A minibinder for a clostridial GntR family regulator

The target is a GntR family transcriptional regulator from Clostridia, possibly a single domain of it: MLVIDKFSRKPIYEQIIEGIEREILTGILAEREQLPSIRELSVKLGINPNTIAKAFLELDRAGVIISSQGRGCFVAADAIERIQERFIPKIAEIRTLAAELASAGIDEKTVQAAVHAAYEENFRKDENL

The starting minibinder is: EDPEEYAADLLYAFLAANGEDPDMDREKAKRFVRRQARGYDLDDEEDLNRALDDIIEQYEANQ

Backbone model:
Amino acid sequence: MLVIDKFSRKPIYEQIIEGIEREILTGILAEREQLPSIRELSVKLGINPNTIAKAFLELDRAGVIISSQGRGCFVAADAIERIQERFIPKIAEIRTLAAELASAGIDEKTVQAAVHAAYEENFRKDENL
Amino acid sequence: EDPEEYAADLLYAFLAANGEDPDMDREKAKRFVRRQARGYDLDDEEDLNRALDDIIEQYEANQ
Repeated sequence: MLVIDKFSRKPIYEQIIEGIEREILTGILAEREQLPSIRELSVKLGINPNTIAKAFLELDRAGVIISSQGRGCFVAADAIERIQERFIPKIAEIRTLAAELASAGIDEKTVQAAVHAAYEENFRKDENL
Repeated sequence: EDPEEYAADLLYAFLAANGEDPDMDREKAKRFVRRQARGYDLDDEEDLNRALDDIIEQYEANQ
């Protein structure tokens, strides 16, 4: 379920984009799945339909969703890849930070452990063998 | 980006996402914007939203 903070300084349409992308990345919305209509979302969220249309247009331009004339909007078959492309520049930021740590003599295994810990925190409590 | 083309893309996306019958193509959407958005500053987001509300209301009233 999308959660919108109408009092945030972040524009509502950006919150809609991020919420839809999060549902795609987590599998709540599957690739190729049909999205709810703009009118359905407008009623459910209490948001002006034009604001939702703006979010849908940007998702369509990014290749994350596909508008099918007369049939609604669908998650693109490669939506996850398209969303992840926006984050690739952060790899360069990680390289810059790692170079600084290396210059300070911090062992590479220490840095690797921090990366592994961050990934475990985001994916869930570890459980199973 | 051409503000009239952006508004037309937005109108088209709205109609497609609602599953409405699209005799409307992008050129028709552009013509609707040119006629119905006169007097709005389409580079201003608040004016753009008001223009689109007006256009969609008129489009649906004529269906």

All structures and changes in binding described here are predicted, not measured.

Let's talk about the first candidate, Y6I/L10A/A17I/G19S. It is predicted to hurt binding. These substitutions fall in the binder's first helix and the following loop, but neither the start nor this variant settles into a reliable pose, so contacts cannot tell us why.

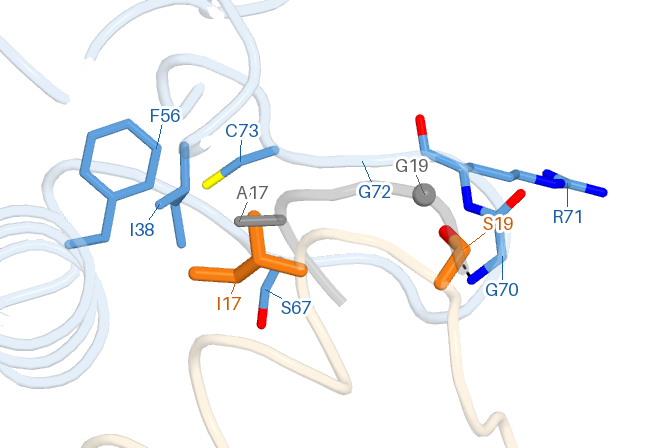
A17I and G19S near target Ile38, Phe56 and Gly70 to Cys73, with old side chains gray, new ones orange and target residues blue. Dashes in these pictures mark polar contacts in a single prediction; the text goes by what most predictions agree on, which may be fewer bonds.

Judged against the running best, still the start, A16T/M24T/E45K/D53L has a looser predicted hold. It takes two negative charges off the binder's third helix, though with placement still uncertain I can't call that the cause.

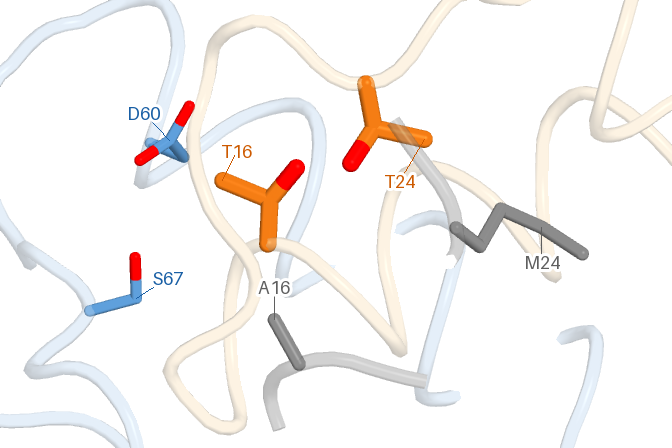
A16T and M24T with target Asp60 and Ser67.

When introduced into this binder, Y6I/E20D/N49E/E60Y impairs modelled binding. The substitutions span both outer helices and a loop, and again there is no trustworthy interface to interpret.

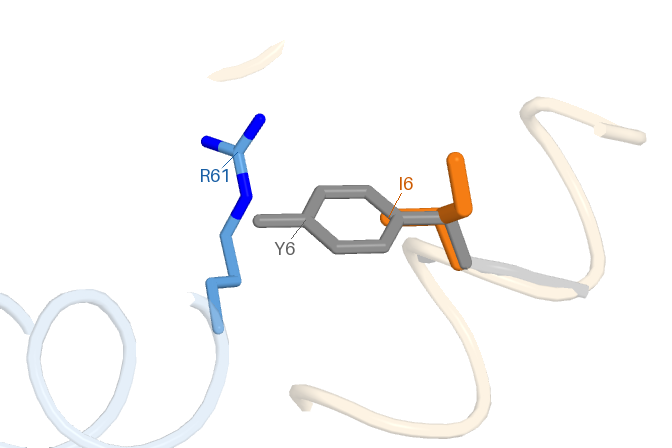
Y6I near target Arg61, with the old binder laid onto the new pose.

Applied to the running best, E20D/P22S/M24I/Q58Y is roughly neutral for predicted binding. It mostly reworks the loop after the first helix, leaving the docking unresolved, and we keep the start.

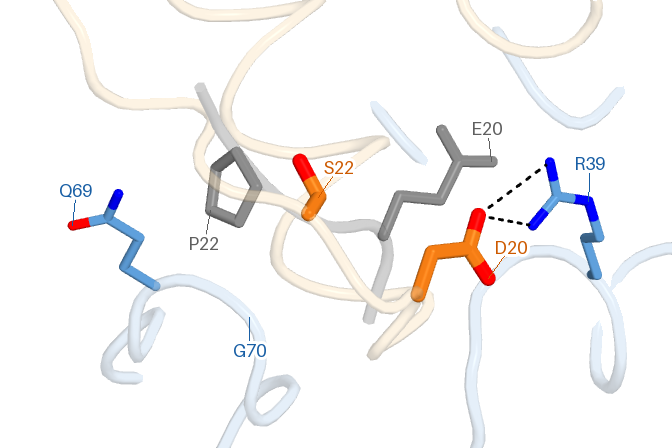
E20D and P22S with target Arg39, Gln69 and Gly70.

Now take L10H/F14Y/L52K/D53W, which is expected to weaken binding. Two binder leucines become polar and an aspartate becomes a bulky tryptophan, but without a credible pose the effects cannot be separated.

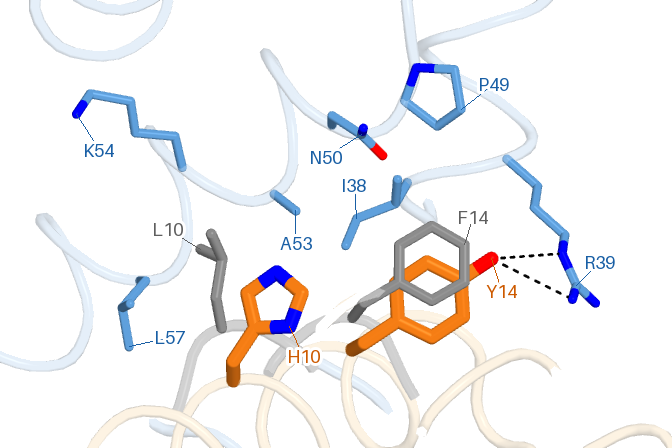
F14Y and L10H near target Ile38, Pro49, Ala53 and Leu57.

Next to the running best, E1A/A16D/E20N/E60Y has a weaker computed grip. It reshuffles the binder's acidic groups and still yields no dependable complex to explain the loss.

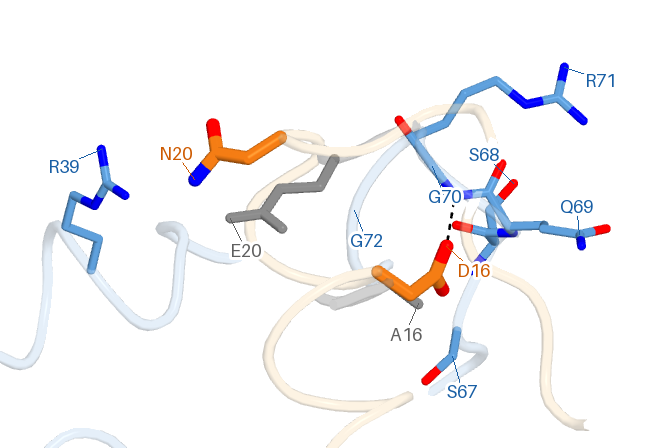
A16D and E20N with target Arg39 and Ser67 to Gly72.

Introduced alone, F14Y greatly improves predicted binding and becomes the running best. A well-defined pose appears, with binder Tyr14, in the first helix, resting against target Ile38 and Ala53. An aromatic ring suits those nonpolar side chains, but phenylalanine had one too, and no hydrogen bond accounts for the hydroxyl's advantage. The same substitution was in L10H/F14Y/L52K/D53W, where its companions apparently masked it.

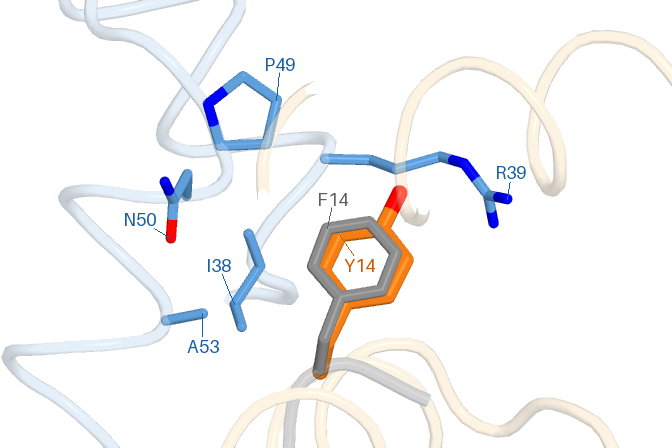
F14Y with target Ile38, Arg39, Pro49, Asn50 and Ala53.

Applied to that design, L10V/A13M favors binding in the model and is carried forward. Binder Ala13 reached only target Leu57, whereas methionine extends across Phe56, Leu57, Asp60 and Ser67. Binder Val10 keeps target Lys54 but loses Ala53, and binder Tyr14 trades target Ala53 for Pro49. I suspect the long, flexible methionine supplies the gain by covering a partly hydrophobic patch, though the pair is not separated.

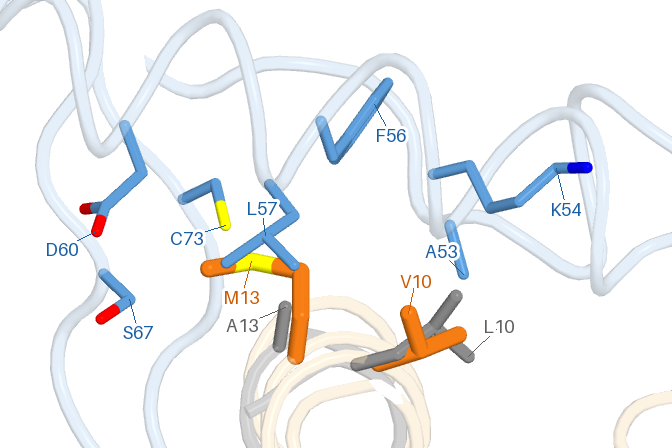
A13M and L10V with target Ala53, Lys54, Phe56, Leu57, Asp60 and Ser67.

Consider Y14E/E20K/N49V/L52K. It is predicted to hurt binding badly. The pose dissolves, taking with it binder Tyr14's packing on target Ile38 and Pro49, binder Glu20's salt bridge to target Arg39, binder Asn49's hydrogen bond to target Lys54, and binder Leu52's contact with target Asn50. Putting charge on nonpolar contacts and a lysine opposite an arginine could each contribute.

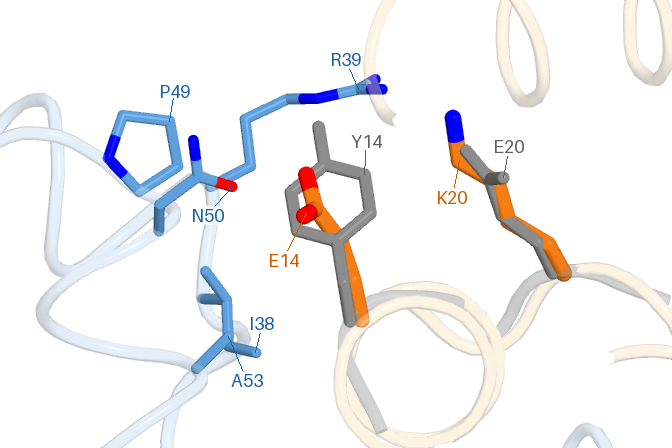
Y14E and E20K with target Ile38, Arg39, Pro49, Asn50 and Ala53.

Judged against the running best, the N18F variant's predicted hold is looser. Binder Asn18, at the end of the first helix, hydrogen-bonds to the backbone of target Ile38 and Arg39. Phenylalanine lies against a broader surface, including target Pro36, Ile38, Phe56 and Cys73, but cannot make those bonds, and binder Ala16 loses its backbone bond to target Gly72. Extra packing seems a poor exchange for these polar anchors.

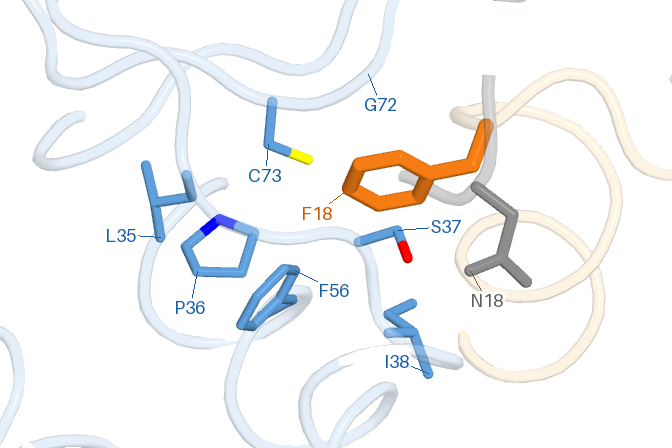
N18F with target Leu35 to Ile38, Phe56, Gly72 and Cys73.

In this binder, V10L/A17G/N49D/D53N improves computed binding, giving a new running best. The restored binder Leu10 spans target Ala53, Lys54 and Leu57. Binder Ala17 leaned on target Ile38 and Phe56, while glycine makes a backbone hydrogen bond to Ile38, perhaps because losing the methyl lets the chains approach. In the third helix, binder residue 49 switches its hydrogen bonding from target Lys54 to Asn48 and Asn50, and binder residue 53 keeps Asn50 but drops Asn48. The credit belongs to the set.

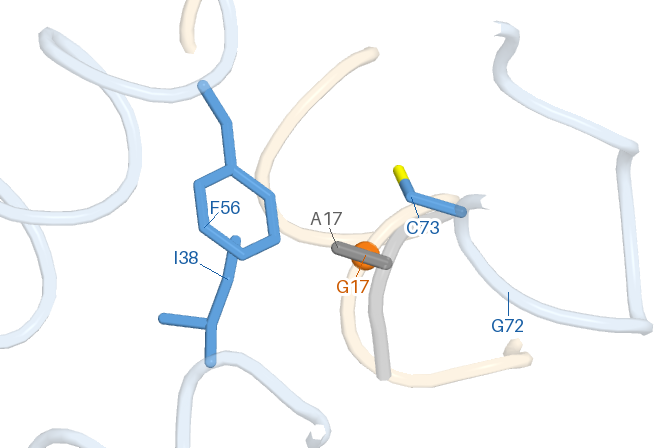
A17G with target Ile38, Phe56, Gly72 and Cys73.

Applied to the running best, E1K/L10I disfavors predicted binding. Binder Glu1 paired with target Arg61, and lysine finds no lasting partner. Binder Ile10 touches the same residues as leucine did, while binder Asp49 loses its bonds to target Asn48 and Asn50. The broken salt bridge is a plausible cause, although isoleucine's branching may matter too.

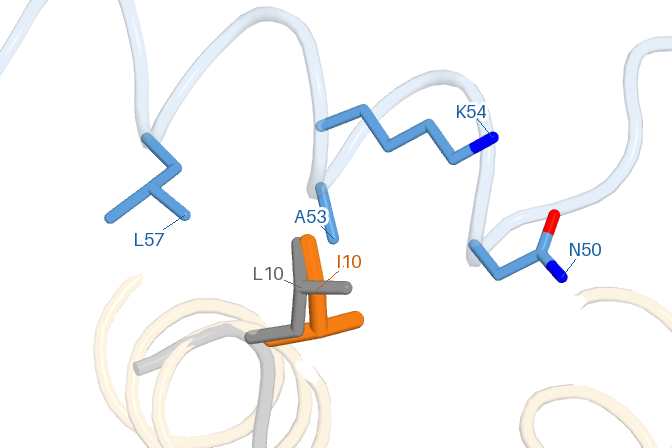
L10I with target Asn50, Ala53, Lys54 and Leu57.

Let's turn to A16L/N18W/M24I/E60D. It sharply reduces predicted binding. Binder Leu16 gains packing on target Ser67 and Gln69 but gives up the backbone bond to Gly72. Binder Trp18, like phenylalanine before it, offers packing in place of hydrogen bonds to the target backbone. Binder residue 24 loses its backbone bond to target Gln69, and the shorter binder Asp60 no longer pairs with target Arg39. The accumulated polar losses probably outweigh the added bulk.

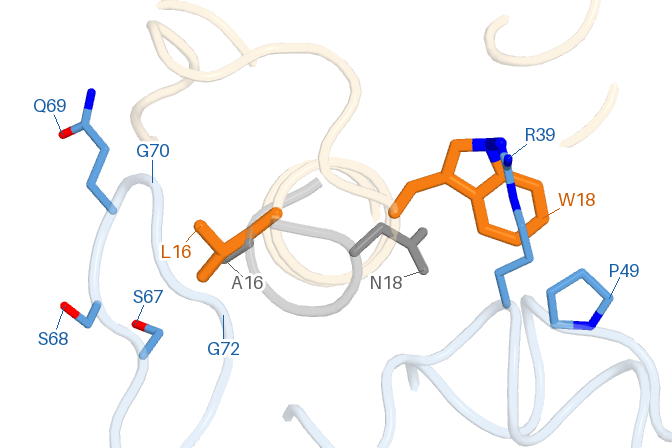
A16L and N18W with target Arg39, Pro49, Ser67 to Gly70 and Gly72.

Against the running best, E20Y's modelled hold is neither firmer nor looser, and it is not kept. The binder's loop gives up a salt bridge to target Arg39 for a tyrosine that just grazes Arg39 and Gly70. That salt bridge seems dispensable, possibly because it is exposed to water.

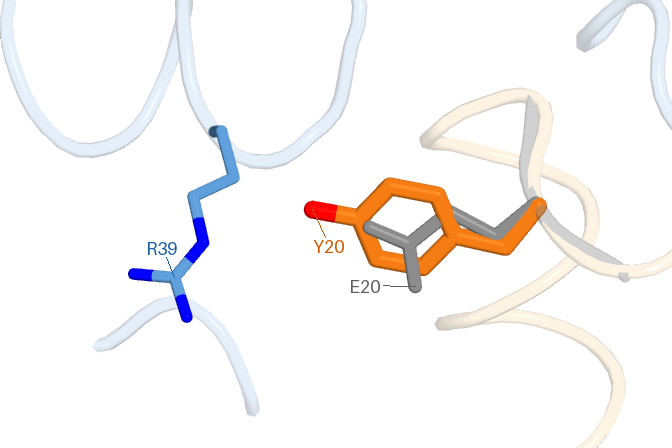
E20Y beside target Arg39.

When introduced together, Y12L/E20Y/D47E/I56F improves predicted binding and becomes the running best. This time binder Tyr20 hydrogen-bonds to target Arg39 and, backbone to backbone, to Gly70. Binder Leu12 has less contact with target Gln69 than tyrosine had, while binder Ala16 and Asp21 now settle against that residue. Binder Phe56 packs against target Asn50, which isoleucine scarcely reached, and binder residue 47 stays out of the interface. Since E20Y alone was neutral, the gain presumably needs its companions.

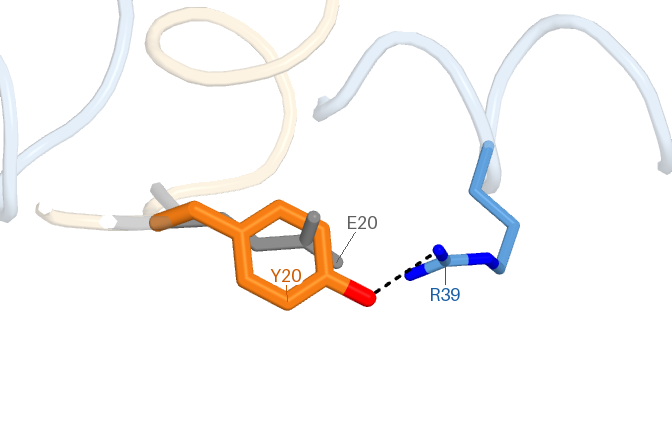
E20Y in this combination, beside target Arg39.

Applied to the new running best, L52K strongly disfavors binding in the model. Binder Leu52, in the third helix, lay against target Asn50. Lysine hardly touches it, and binder Asp49 loses its backbone bond to the same residue. Although Asn50 is polar, it seems to need a nonpolar neighbor here, and a charge may also unsettle the binder's own packing. This could help explain both earlier candidates containing L52K.

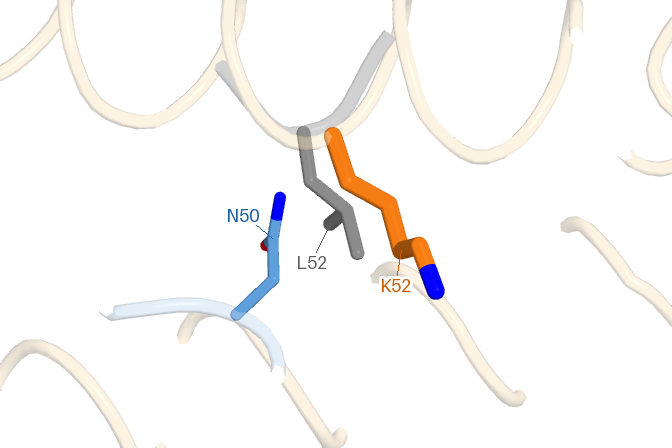
L52K beside target Asn50.

Now for D21P. It leaves predicted binding about unchanged and is not adopted. Binder Asp21 rested on target Gln69 and Gly70, and proline only brushes them, but binder Asp23 picks up a backbone bond to Gln69. The loop appears able to compensate.

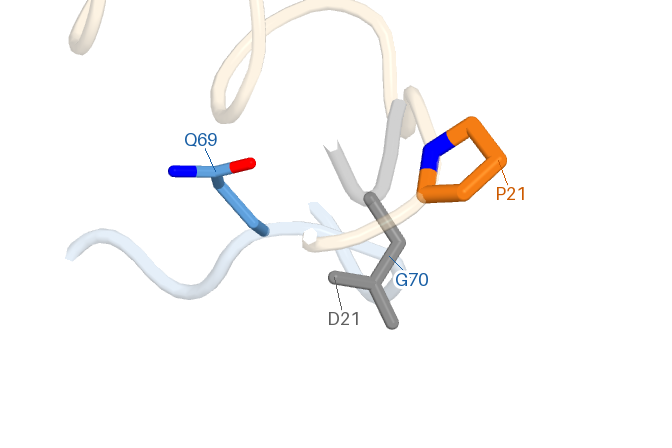
D21P with target Gln69 and Gly70.

Judged against the running best, G17P's predicted hold is far looser. Binder Gly17's backbone bond to target Ile38 gives way to proline contacts with target Arg71, Gly72 and Cys73, including new backbone bonds. Binder Asn18 also loses its bond to Ile38, and binder Met13 leaves target Ala53. Proline is rigid and lacks an amide hydrogen, so it likely distorts a helix end that accommodates glycine or alanine.

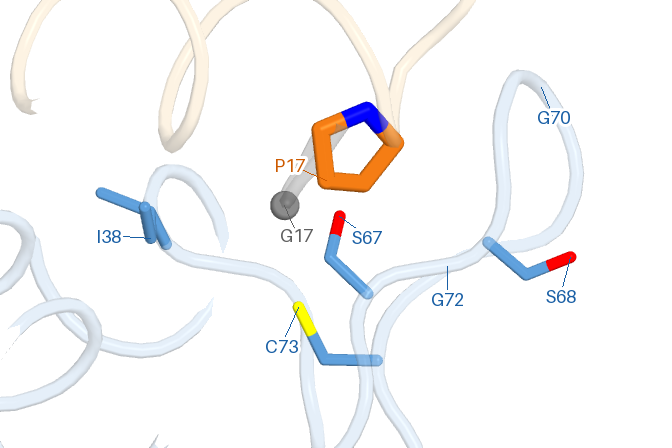
G17P with target Ile38, Ser67, Ser68, Gly70, Gly72 and Cys73.

When introduced into this binder, M13A/Y20E/D21E/N53D impairs predicted binding. Binder residue 13 shrinks from a broad footprint to target Leu57 alone. Binder Glu20 recovers the salt bridge to target Arg39 but loses the Gly70 bond, and binder Glu21 barely reaches the target. Binder Asp53 adds a bond to target Asn48, while binder Ala16 and Met24 lose their backbone bonds. The result fits an important role for methionine without isolating it.

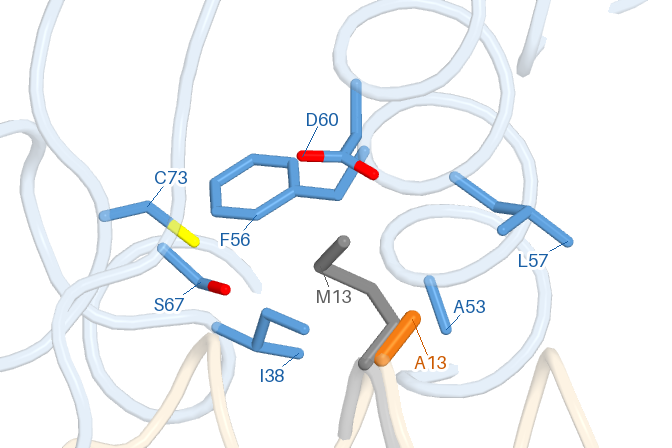
M13A with target Ile38, Ala53, Phe56, Leu57, Asp60, Ser67 and Cys73.

The best design overall is the one produced by Y12L/E20Y/D47E/I56F. Relative to the start it carries Y12L/A13M/F14Y/A17G/E20Y/D47E/N49D/D53N/I56F, with a confidently modelled interface and far better predicted binding.

Its sequence is: EDPEEYAADLLLMYLAGNGYDPDMDREKAKRFVRRQARGYDLDDEEELDRALNDIFEQYEANQ

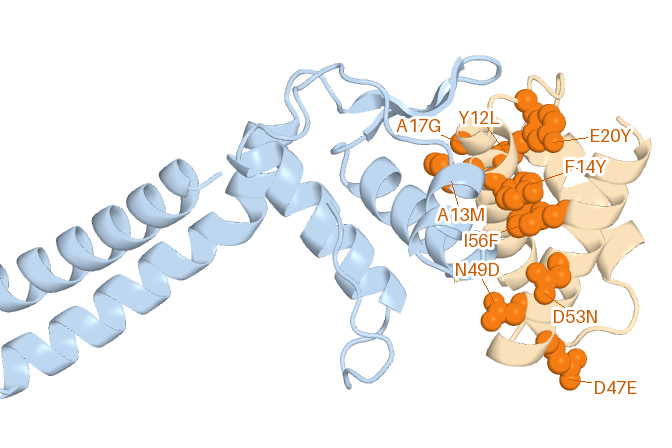
The final complex, with the target pale blue, the binder pale orange and side chains that differ from the start as orange spheres.

The predictions favor a binder whose first helix lays nonpolar side chains along target Ala53, Phe56 and Leu57, with leucine at binder position 10 and methionine at 13. Tyrosine at binder position 14, finally resting on target Pro49, is the one substitution shown to help on its own. The end of that helix should offer small or polar residues, with binder Ala16, Gly17 and Asn18 hydrogen-bonding to the target backbone at Gly72, Ile38 and Arg39. Around target Asn50, the models favor packing from binder Leu52 and Phe56 and hydrogen bonds from binder Asp49 and Asn53. Acidic binder residues Glu1 and Asp9 suit target Arg61, and binder Glu60 suits target Arg39, though none was tested alone. Binder loop positions 20 and 21 are more forgiving. The clearest things to avoid are proline at binder position 17, an aromatic ring at 18 and lysine at 52, along with extra packing that comes at the cost of the hydrogen bonds to target Ile38 and Arg39.